Biochemist: Our target is the DUF559 domain-containing protein from unclassified Nocardioides, and the binder is an 83-residue minibinder made of helices. The site is awkward: a greasy groove between helices, ringed by acids, arginines and a tryptophan. A binder has to fill the groove without burying charge that goes unanswered. Here are the two sequences.
Target: MVLVDGIRASAPAQVFVELGEQLTLVDLVVVGDWLVRQRLVSLDRLRATCKRASGAGAAGARQAVVYVRERVDSPMETRLRMLIVLAGIPEPEVNREIRGVGGRGVRRYDLSWPGVRMIVEYDGRHHVEVIEQWEADLERREAIDDDEWRILVFVAKDIFRRPDRTLDRLARVLRKARLPGLPRVLSEDWRPHFPVKSDYLHS
Starting binder: PLSEFLKFWRQFLNNPDPETLQQLIRVLREDIISVEQLRIVSEIFRELFEDQYPFLTPEQQQYVRLLFQQFEEAIEEKEEEEQ

Computed backbone of the complex, before any changes:
Amino acid sequence: MVLVDGIRASAPAQVFVELGEQLTLVDLVVVGDWLVRQRLVSLDRLRATCKRASGAGAAGARQAVVYVRERVDSPMETRLRMLIVLAGIPEPEVNREIRGVGGRGVRRYDLSWPGVRMIVEYDGRHHVEVIEQWEADLERREAIDDDEWRILVFVAKDIFRRPDRTLDRLARVLRKARLPGLPRVLSEDWRPHFPVKSDYLHS
Amino acid sequence: PLSEFLKFWRQFLNNPDPETLQQLIRVLREDIISVEQLRIVSEIFRELFEDQYPFLTPEQQQYVRLLFQQFEEAIEEKEEEEQ
């Protein structure tokens, strides 16, 4: 049981605070986003709990709750958002409803920068190297249509194995789109949370 | 007691191995964790492992499945005791 200013915290908030001692920033944000999405605790209540918490996990919880967002649909959406933010890229909007790209209809997209008509999505199917095909298409693409939305799709390998390549490609596309606030040199703050791994380079 | 469980839990997330699994099972059997906390932690585990699971070796996948089985057994046992 975790006490907050002498008041018993709810079980979801108690677990979140205690995990602050053990989990990395990114994993704890995944937990927070999930708790809020499941409606096990409101974001406001989670923030208040973390503000008043004491104990070994409190500092970690306070850091993570700053990044917790409502309506995040999966852990991988959280991880992709955190990779972007920890690299110093302006934070995208989460699950924004956008009228159909190239058509009618309103759809929710994982992450977006509406001001530059960019969408980033995670595809959980794991069996296709979508980013390689996308890279080839981008290299051939001419800057012809500013009204078209561009969708970048990433898979688990782009987050767990090659986050550096993911960031390089994101930065190139966002710079071409002239995203306001995009730094010339990305922050390295993501590296402790997204290690680069190679199955074929003496790992 | 929850912090000890969460320590082994973090180690297992990074590297699912039989030694860490045994430590997790030991702490679960000592009845240190409330049933409500255990349900939340179990569901969090499922969420954290879901996208990583295909990248695990077959042996690591087996250890993960064994841990989830132990969660379910522990939850059922604690609920029966509360009746």

Structural biologist: In the starting model, two binder helices do the work. On helix 1, Leu2, Leu6 and Trp9 cover target Glu18, Leu19 and Leu23, while Arg10 hydrogen-bonds to Gln22. On helix 3, Ile40, Ile44 and Leu48 run along target Ala11, Pro12, Val15, Val30, Val31 and Trp34, and Phe55 reaches Ala156 and Phe160. Structures and effects alike are computed, from a prediction model's scoring of the interface, and no experiment backs them.

Biochemist: Start on helix 1 with L13Y. Ranked against the parent sequence, which is predicted to bind more strongly?

Structural biologist: The candidate is predicted to be the stronger. Leu13 only grazes target Leu23, whereas Tyr13 lies against Asp27. A plausible reason is that tyrosine offers both a broad ring and a polar hydroxyl beside a charged residue. Tyr13 joins the parent sequence.

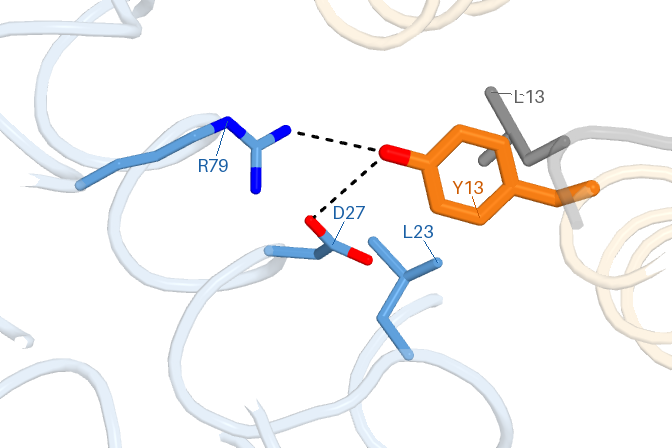
L13Y, with the old side chain in gray, the new one in orange and target residues Leu23, Asp27 and Arg79 in blue. The close-ups each come from a single predicted structure, whose polar contacts are dashed; the text counts only contacts that most of the models share.

Biochemist: Next, K7E on helix 1 together with Q52N on helix 3. Does the pair improve recognition?

Structural biologist: No, recognition is predicted to worsen. Glu7 now rests on target Gln22, but Asn52 loses the contact Gln52 had with Phe160. Asparagine is shorter, which probably explains the lost reach. The two changes aren't separated, so neither can be blamed alone. The parent sequence stays.

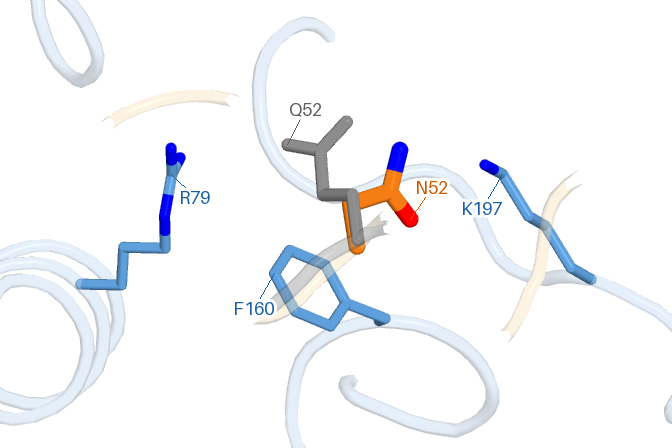
Q52N, shown with target residues Arg79, Phe160 and Lys197.

Biochemist: I44L, in the middle of helix 3: gain, loss or neutral?

Structural biologist: A predicted loss. Ile44 touches target Leu19, Val31 and Trp34; Leu44 keeps the last two and drops Leu19. Both side chains are equally greasy, so shape is the likelier issue: leucine branches farther from the backbone. The parent sequence keeps Ile44.

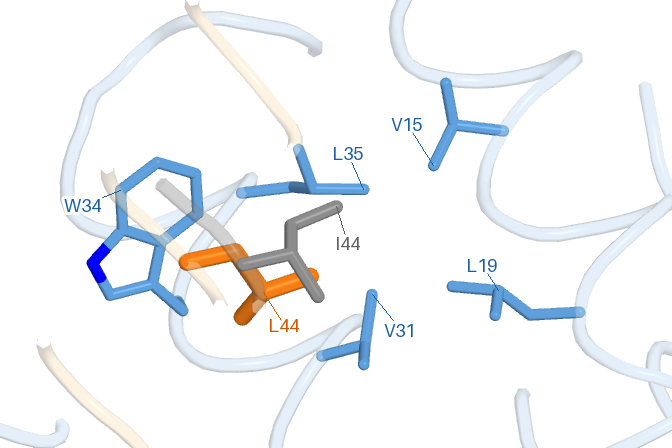
I44L, shown with target residues Val15, Leu19, Val31, Trp34 and Leu35.

Biochemist: Consider S3N near the start of helix 1 with F45E on helix 3. Do they raise, lower or preserve binding?

Structural biologist: They lower it, and by a large margin in the prediction. Asn3 gains a hydrogen bond to target Glu21, but Glu45 makes no steady contact where Phe45 covered Leu19. Putting a charge beside a greasy leucine is a reasonable suspect, though the pair was only modelled together. Both are dropped.

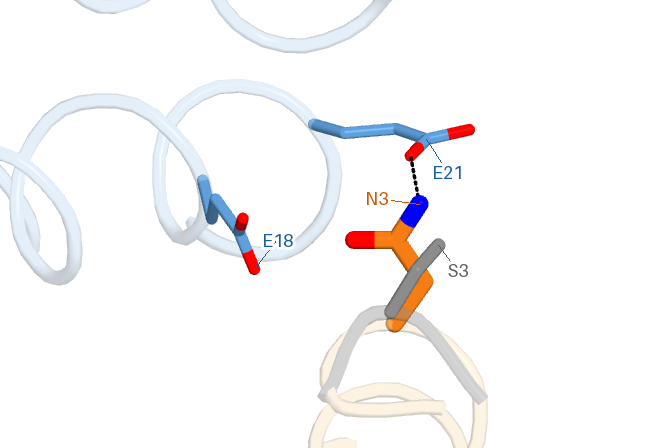
S3N, shown with target residues Glu18 and Glu21.

Biochemist: Toward the end of helix 3, D51Y comes with F55K. How do they change binding?

Structural biologist: They are predicted to erode it. Tyr51 keeps Met76 and Phe160 and adds Pro75. Lys55, however, gives up Phe55's contacts with Ala156, Phe160 and Arg161 and sits near Lys197, a like charge. That repulsion may contribute, but the changes aren't isolated. The parent sequence is unchanged.

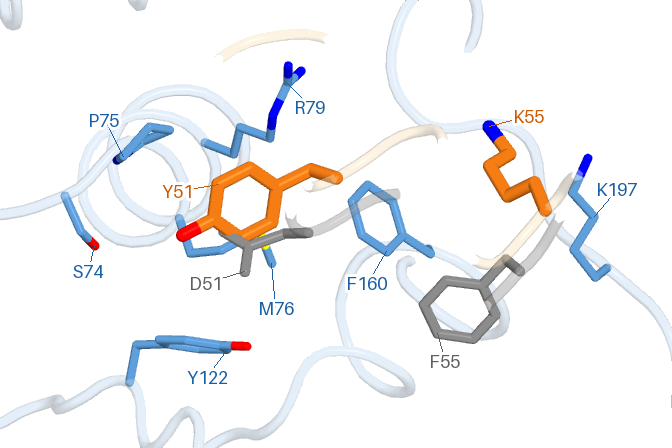
D51Y and F55K, shown with target residues Ser74, Pro75, Met76, Arg79, Tyr122, Phe160 and Lys197.

Biochemist: Now L6V on helix 1 and L48I on helix 3. Is this candidate expected to bind less well than the parent sequence?

Structural biologist: No, comparable binding is expected. Val6 trades target Glu18 for Gln22 and Leu23 while holding Leu19. Ile48 keeps Val30 but leaves Asp27 and Val31. Both positions stay greasy, which may be why the pair is tolerated. Without a gain, neither is carried forward.

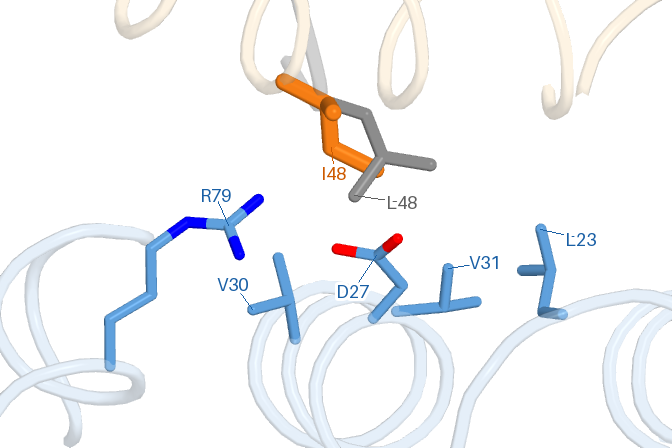
L48I, shown with target residues Leu23, Asp27, Val30, Val31 and Arg79.

Biochemist: E43I is paired with D51Y, both on helix 3. Which ranks higher, this candidate or the parent sequence?

Structural biologist: The parent sequence, by prediction. Ile43 stays on target Trp34 as Glu43 did, and Tyr51 adds Pro75 and Tyr122. Yet Trp9 lets go of Leu23 and Tyr13 of Asp27. The local contacts look fuller, so they don't explain the loss, and we can't say which change is responsible. Neither is kept.

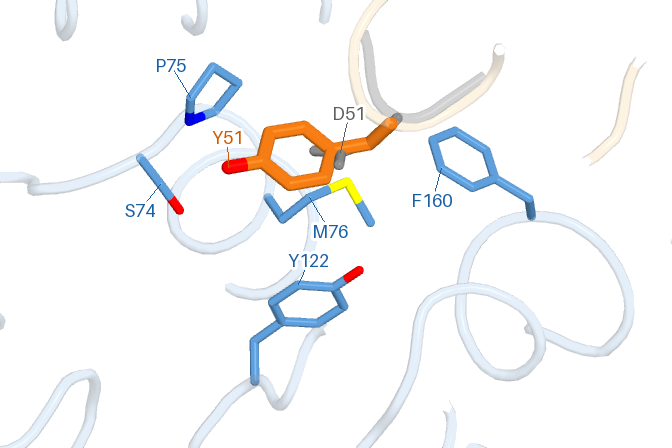
D51Y, shown with target residues Ser74, Pro75, Met76, Tyr122 and Phe160.

Biochemist: S3N returns, this time with E47K on helix 3. Does recognition improve?

Structural biologist: No; it is predicted to be unaffected. Asn3 merely skims target Glu21, as Ser3 does, and Lys47 lies on Trp34 and Pro75 just as Glu47 did. The long carbon chain both residues share may matter more here than the charge at its tip. The parent sequence stands.

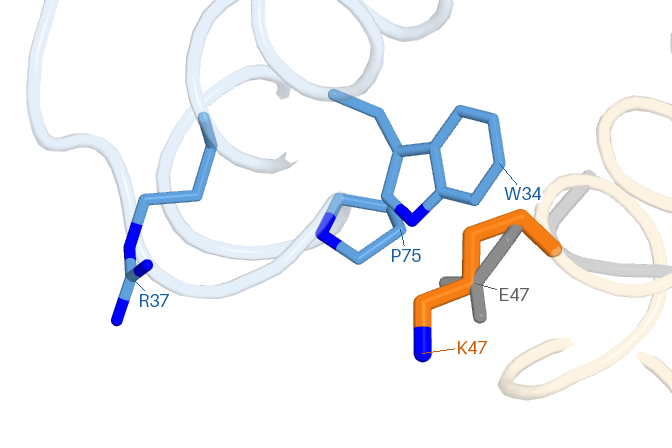
E47K, shown with target residues Trp34, Arg37 and Pro75.

Biochemist: Q37N and E43G, both on helix 3. Gain, loss or neutral?

Structural biologist: A predicted gain. Asn37 makes only light contact with target Ala11 and Val15, and Gly43 gives up most of Glu43's contact with Trp34. Meanwhile Glu47 hydrogen-bonds to Trp34 and pairs with Arg37, and Gln52 hydrogen-bonds to Lys197. Removing the side chain at 43 may give Glu47 room, but the two changes share the credit. Both enter the parent sequence, alongside Tyr13.

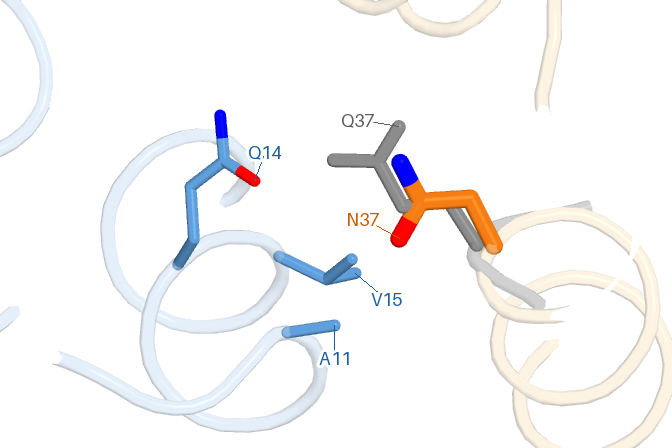
Q37N, shown with target residues Ala11, Gln14 and Val15.

Biochemist: With that new background, consider I44L again. Does it raise, lower or preserve binding?

Structural biologist: It lowers it, now by a large predicted margin. Leu44 again loses target Leu19 while holding Val31 and Trp34. Glu47 also loses its hydrogen bond to Trp34, and Leu48 its contact with Val31. The same inference holds: leucine's shape seems to sit poorly here. Ile44 stays.

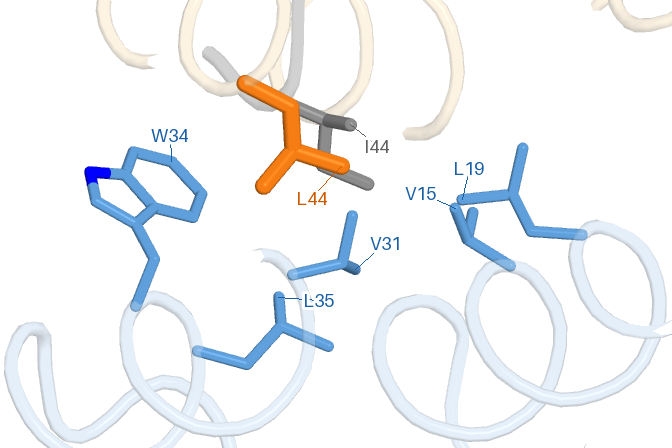
I44L in the newer parent sequence, shown with target residues Val15, Leu19, Val31, Trp34 and Leu35.

Biochemist: E47Q alone swaps an acid for its neutral amide. What does it do to binding?

Structural biologist: It leaves predicted binding about as it was. Gln47 still covers target Trp34 and Pro75 but loses the hydrogen bond to Trp34 and the salt bridge with Arg37. That bridge may be worth little if it sits exposed to water. Glu47 remains.

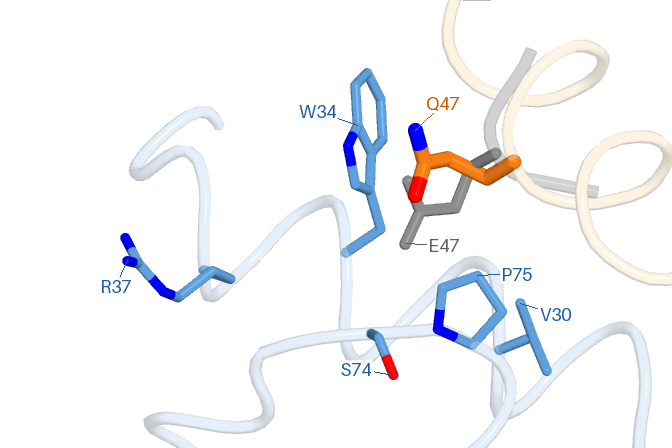
E47Q, shown with target residues Val30, Trp34, Arg37, Ser74 and Pro75.

Biochemist: R10K on helix 1 keeps the positive charge. Does the model expect it to bind less well?

Structural biologist: No, about the same is expected. Arg10 rests on target Gln22; Lys10 does too, and its side chain hydrogen-bonds to that residue's backbone. Two long, positively charged side chains seem interchangeable here. The parent sequence keeps Arg10.

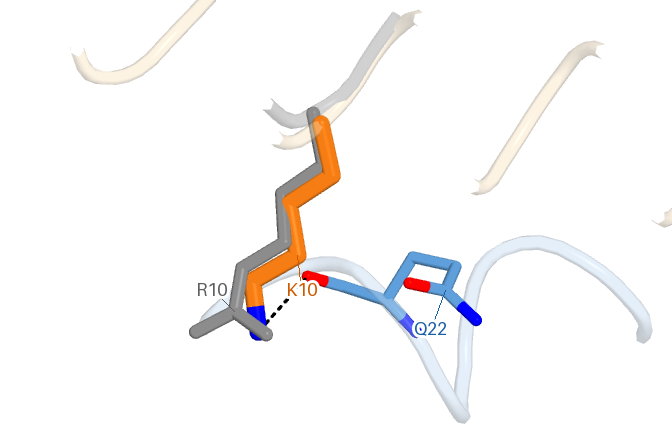
R10K, shown with target residue Gln22.

Biochemist: E47A on helix 3 comes with L56E in the loop after it. Which is predicted to be stronger, candidate or parent sequence?

Structural biologist: The parent sequence, by prediction. Ala47 touches only target Trp34, losing Pro75 and the Arg37 salt bridge. Glu56 gains a salt bridge with Arg161, but the binder shifts, and Gln52 and Phe55 both leave Phe160. Alanine's short side chain may cover too little, though the pair can't be untangled. Both are dropped.

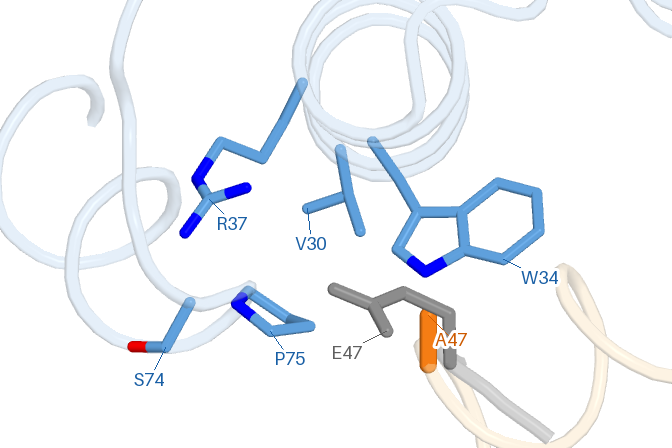
E47A, shown with target residues Val30, Trp34, Arg37, Ser74 and Pro75.

Biochemist: L2V, at the start of helix 1, with Y53L on helix 3. Is recognition improved?

Structural biologist: No, it is predicted to be essentially unchanged. Val2 loses Leu2's contact with target Glu18, and position 53 has no steady contact either way. The binder shifts, costing Ile40 its hold on Ala11 and Val15 while Leu48 gains Leu23. Those exchanges may balance out. Neither change is kept.

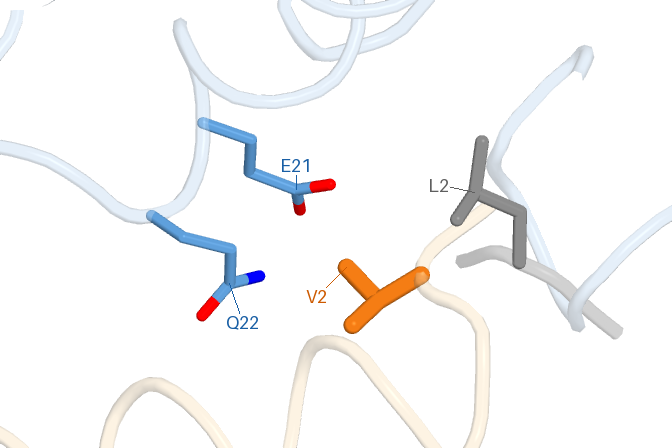
L2V, with the old binder laid onto the new pose, and target residues Glu21 and Gln22.

Biochemist: Y13F removes a hydroxyl from helix 1, and G43D puts an acid on helix 3. Gain, loss or neutral?

Structural biologist: A predicted loss. Tyr13 hydrogen-bonds to target Asp27 and Arg79; Phe13 can't, and only skims Asp27. Asp43 settles on Trp34. The missing hydroxyl is a sensible suspect, but the acid at 43 arrives with it. Tyr13 and Gly43 stay.

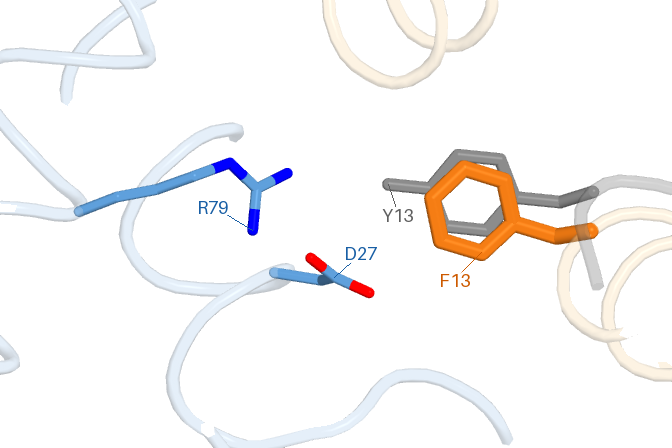
Y13F, shown with target residues Asp27 and Arg79.

Biochemist: Take S3D on helix 1 with L48Q on helix 3. Do they raise, lower or preserve binding?

Structural biologist: They lower it, with a large predicted drop. Leu48 sits among target Asp27, Val30 and Val31; Gln48 ends up on Pro75 and Met76 in a different binding pose. A polar amide is a poor match for that greasy pocket, which may be why the pose moves, although Asp3 changes too. The parent sequence stays.

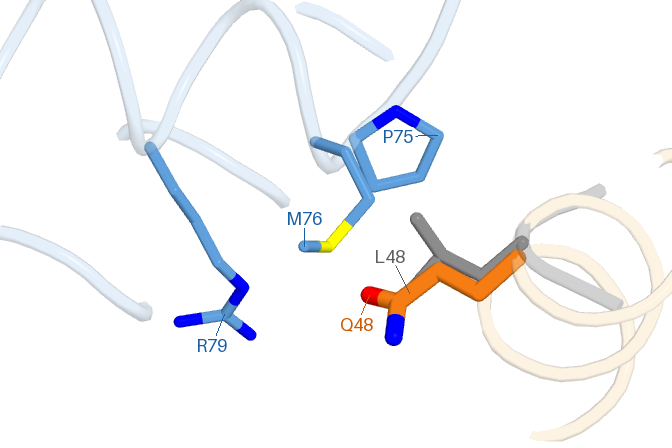
L48Q, with the old binder laid onto the new pose, and target residues Pro75, Met76 and Arg79.

Biochemist: R10K comes back, now with I44A on helix 3. How does binding change?

Structural biologist: The pair is predicted to boost it. Lys10 stays on target Gln22. Ala44 keeps Val31 and Trp34 but loses Leu19, while Ser3 gains a hydrogen bond to Glu21 and Leu48 reaches Leu23. Since R10K alone changes little, I44A probably matters more, perhaps because a small side chain lets the helices settle closer. Both join the parent sequence.

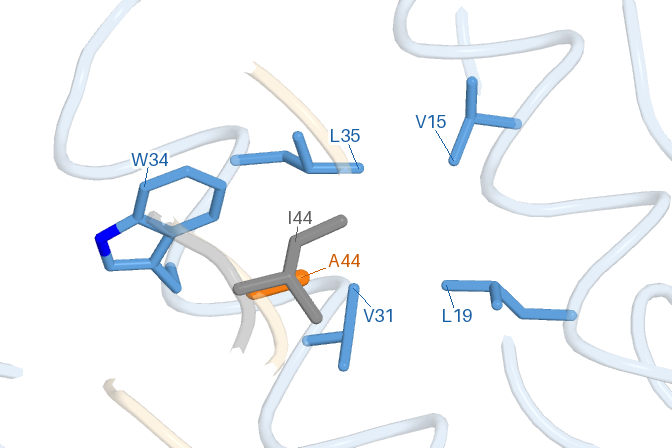
I44A, shown with target residues Val15, Leu19, Val31, Trp34 and Leu35.

Biochemist: S34E, in a loop, with D51G on helix 3. Is the pair expected to bind less well than the parent sequence?

Structural biologist: No, comparable binding is anticipated. Position 34 has no steady contact before or after. Asp51 hydrogen-bonds to the backbone of target Met76 and pairs with Arg79; Gly51 loses both. The contacts don't show why that costs so little. Neither change is carried forward.

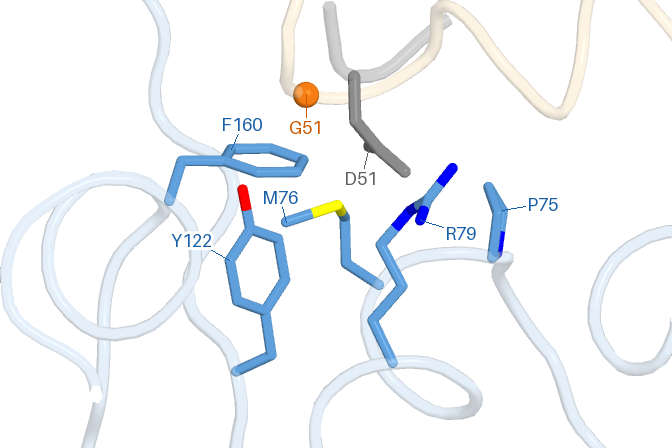
D51G, shown with target residues Pro75, Met76, Arg79, Tyr122 and Phe160.

Biochemist: So which sequence comes out on top?

Structural biologist: The parent sequence as it now stands, with L13Y, R10K, Q37N, E43G and I44A. It is predicted to bind far better than the starting design.
Final binder: PLSEFLKFWKQFYNNPDPETLQQLIRVLREDIISVENLRIVSGAFRELFEDQYPFLTPEQQQYVRLLFQQFEEAIEEKEEEEQ

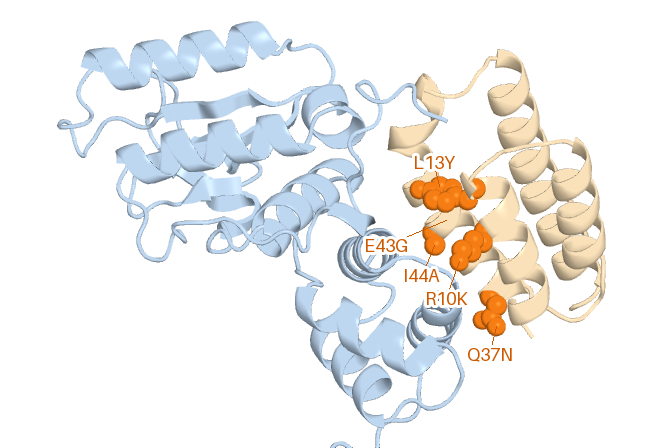
The whole final complex, with the target in pale blue, the binder in pale orange and the side chains that differ from the start as orange spheres.

Biochemist: What, then, does this target want from a binder?

Structural biologist: The predictions favor a greasy helix 3 with little bulk at its center. Position 44 is the clearest case: alanine does well against target Val31 and Trp34, while leucine ranks lower in both backgrounds. Position 48 should stay greasy, since isoleucine is tolerated and glutamine coincides with a large predicted drop. Keep Phe45 on Leu19 and Phe55 on Phe160; replacing either with a charge goes with a predicted loss, though never tested alone.

On helix 1, position 13 favors tyrosine beside Asp27 and Arg79, and position 10 a long, positive side chain over Gln22. Position 43 seems to prefer glycine, again only from paired changes. Position 47 accepts glutamate, glutamine or lysine, so length appears to count more than charge; alanine there is doubtful. At 51, tyrosine appears only in losing pairs, while glycine is tolerated. Above all, avoid polar or charged groups facing the groove, and don't assume that more contacts mean stronger predicted binding.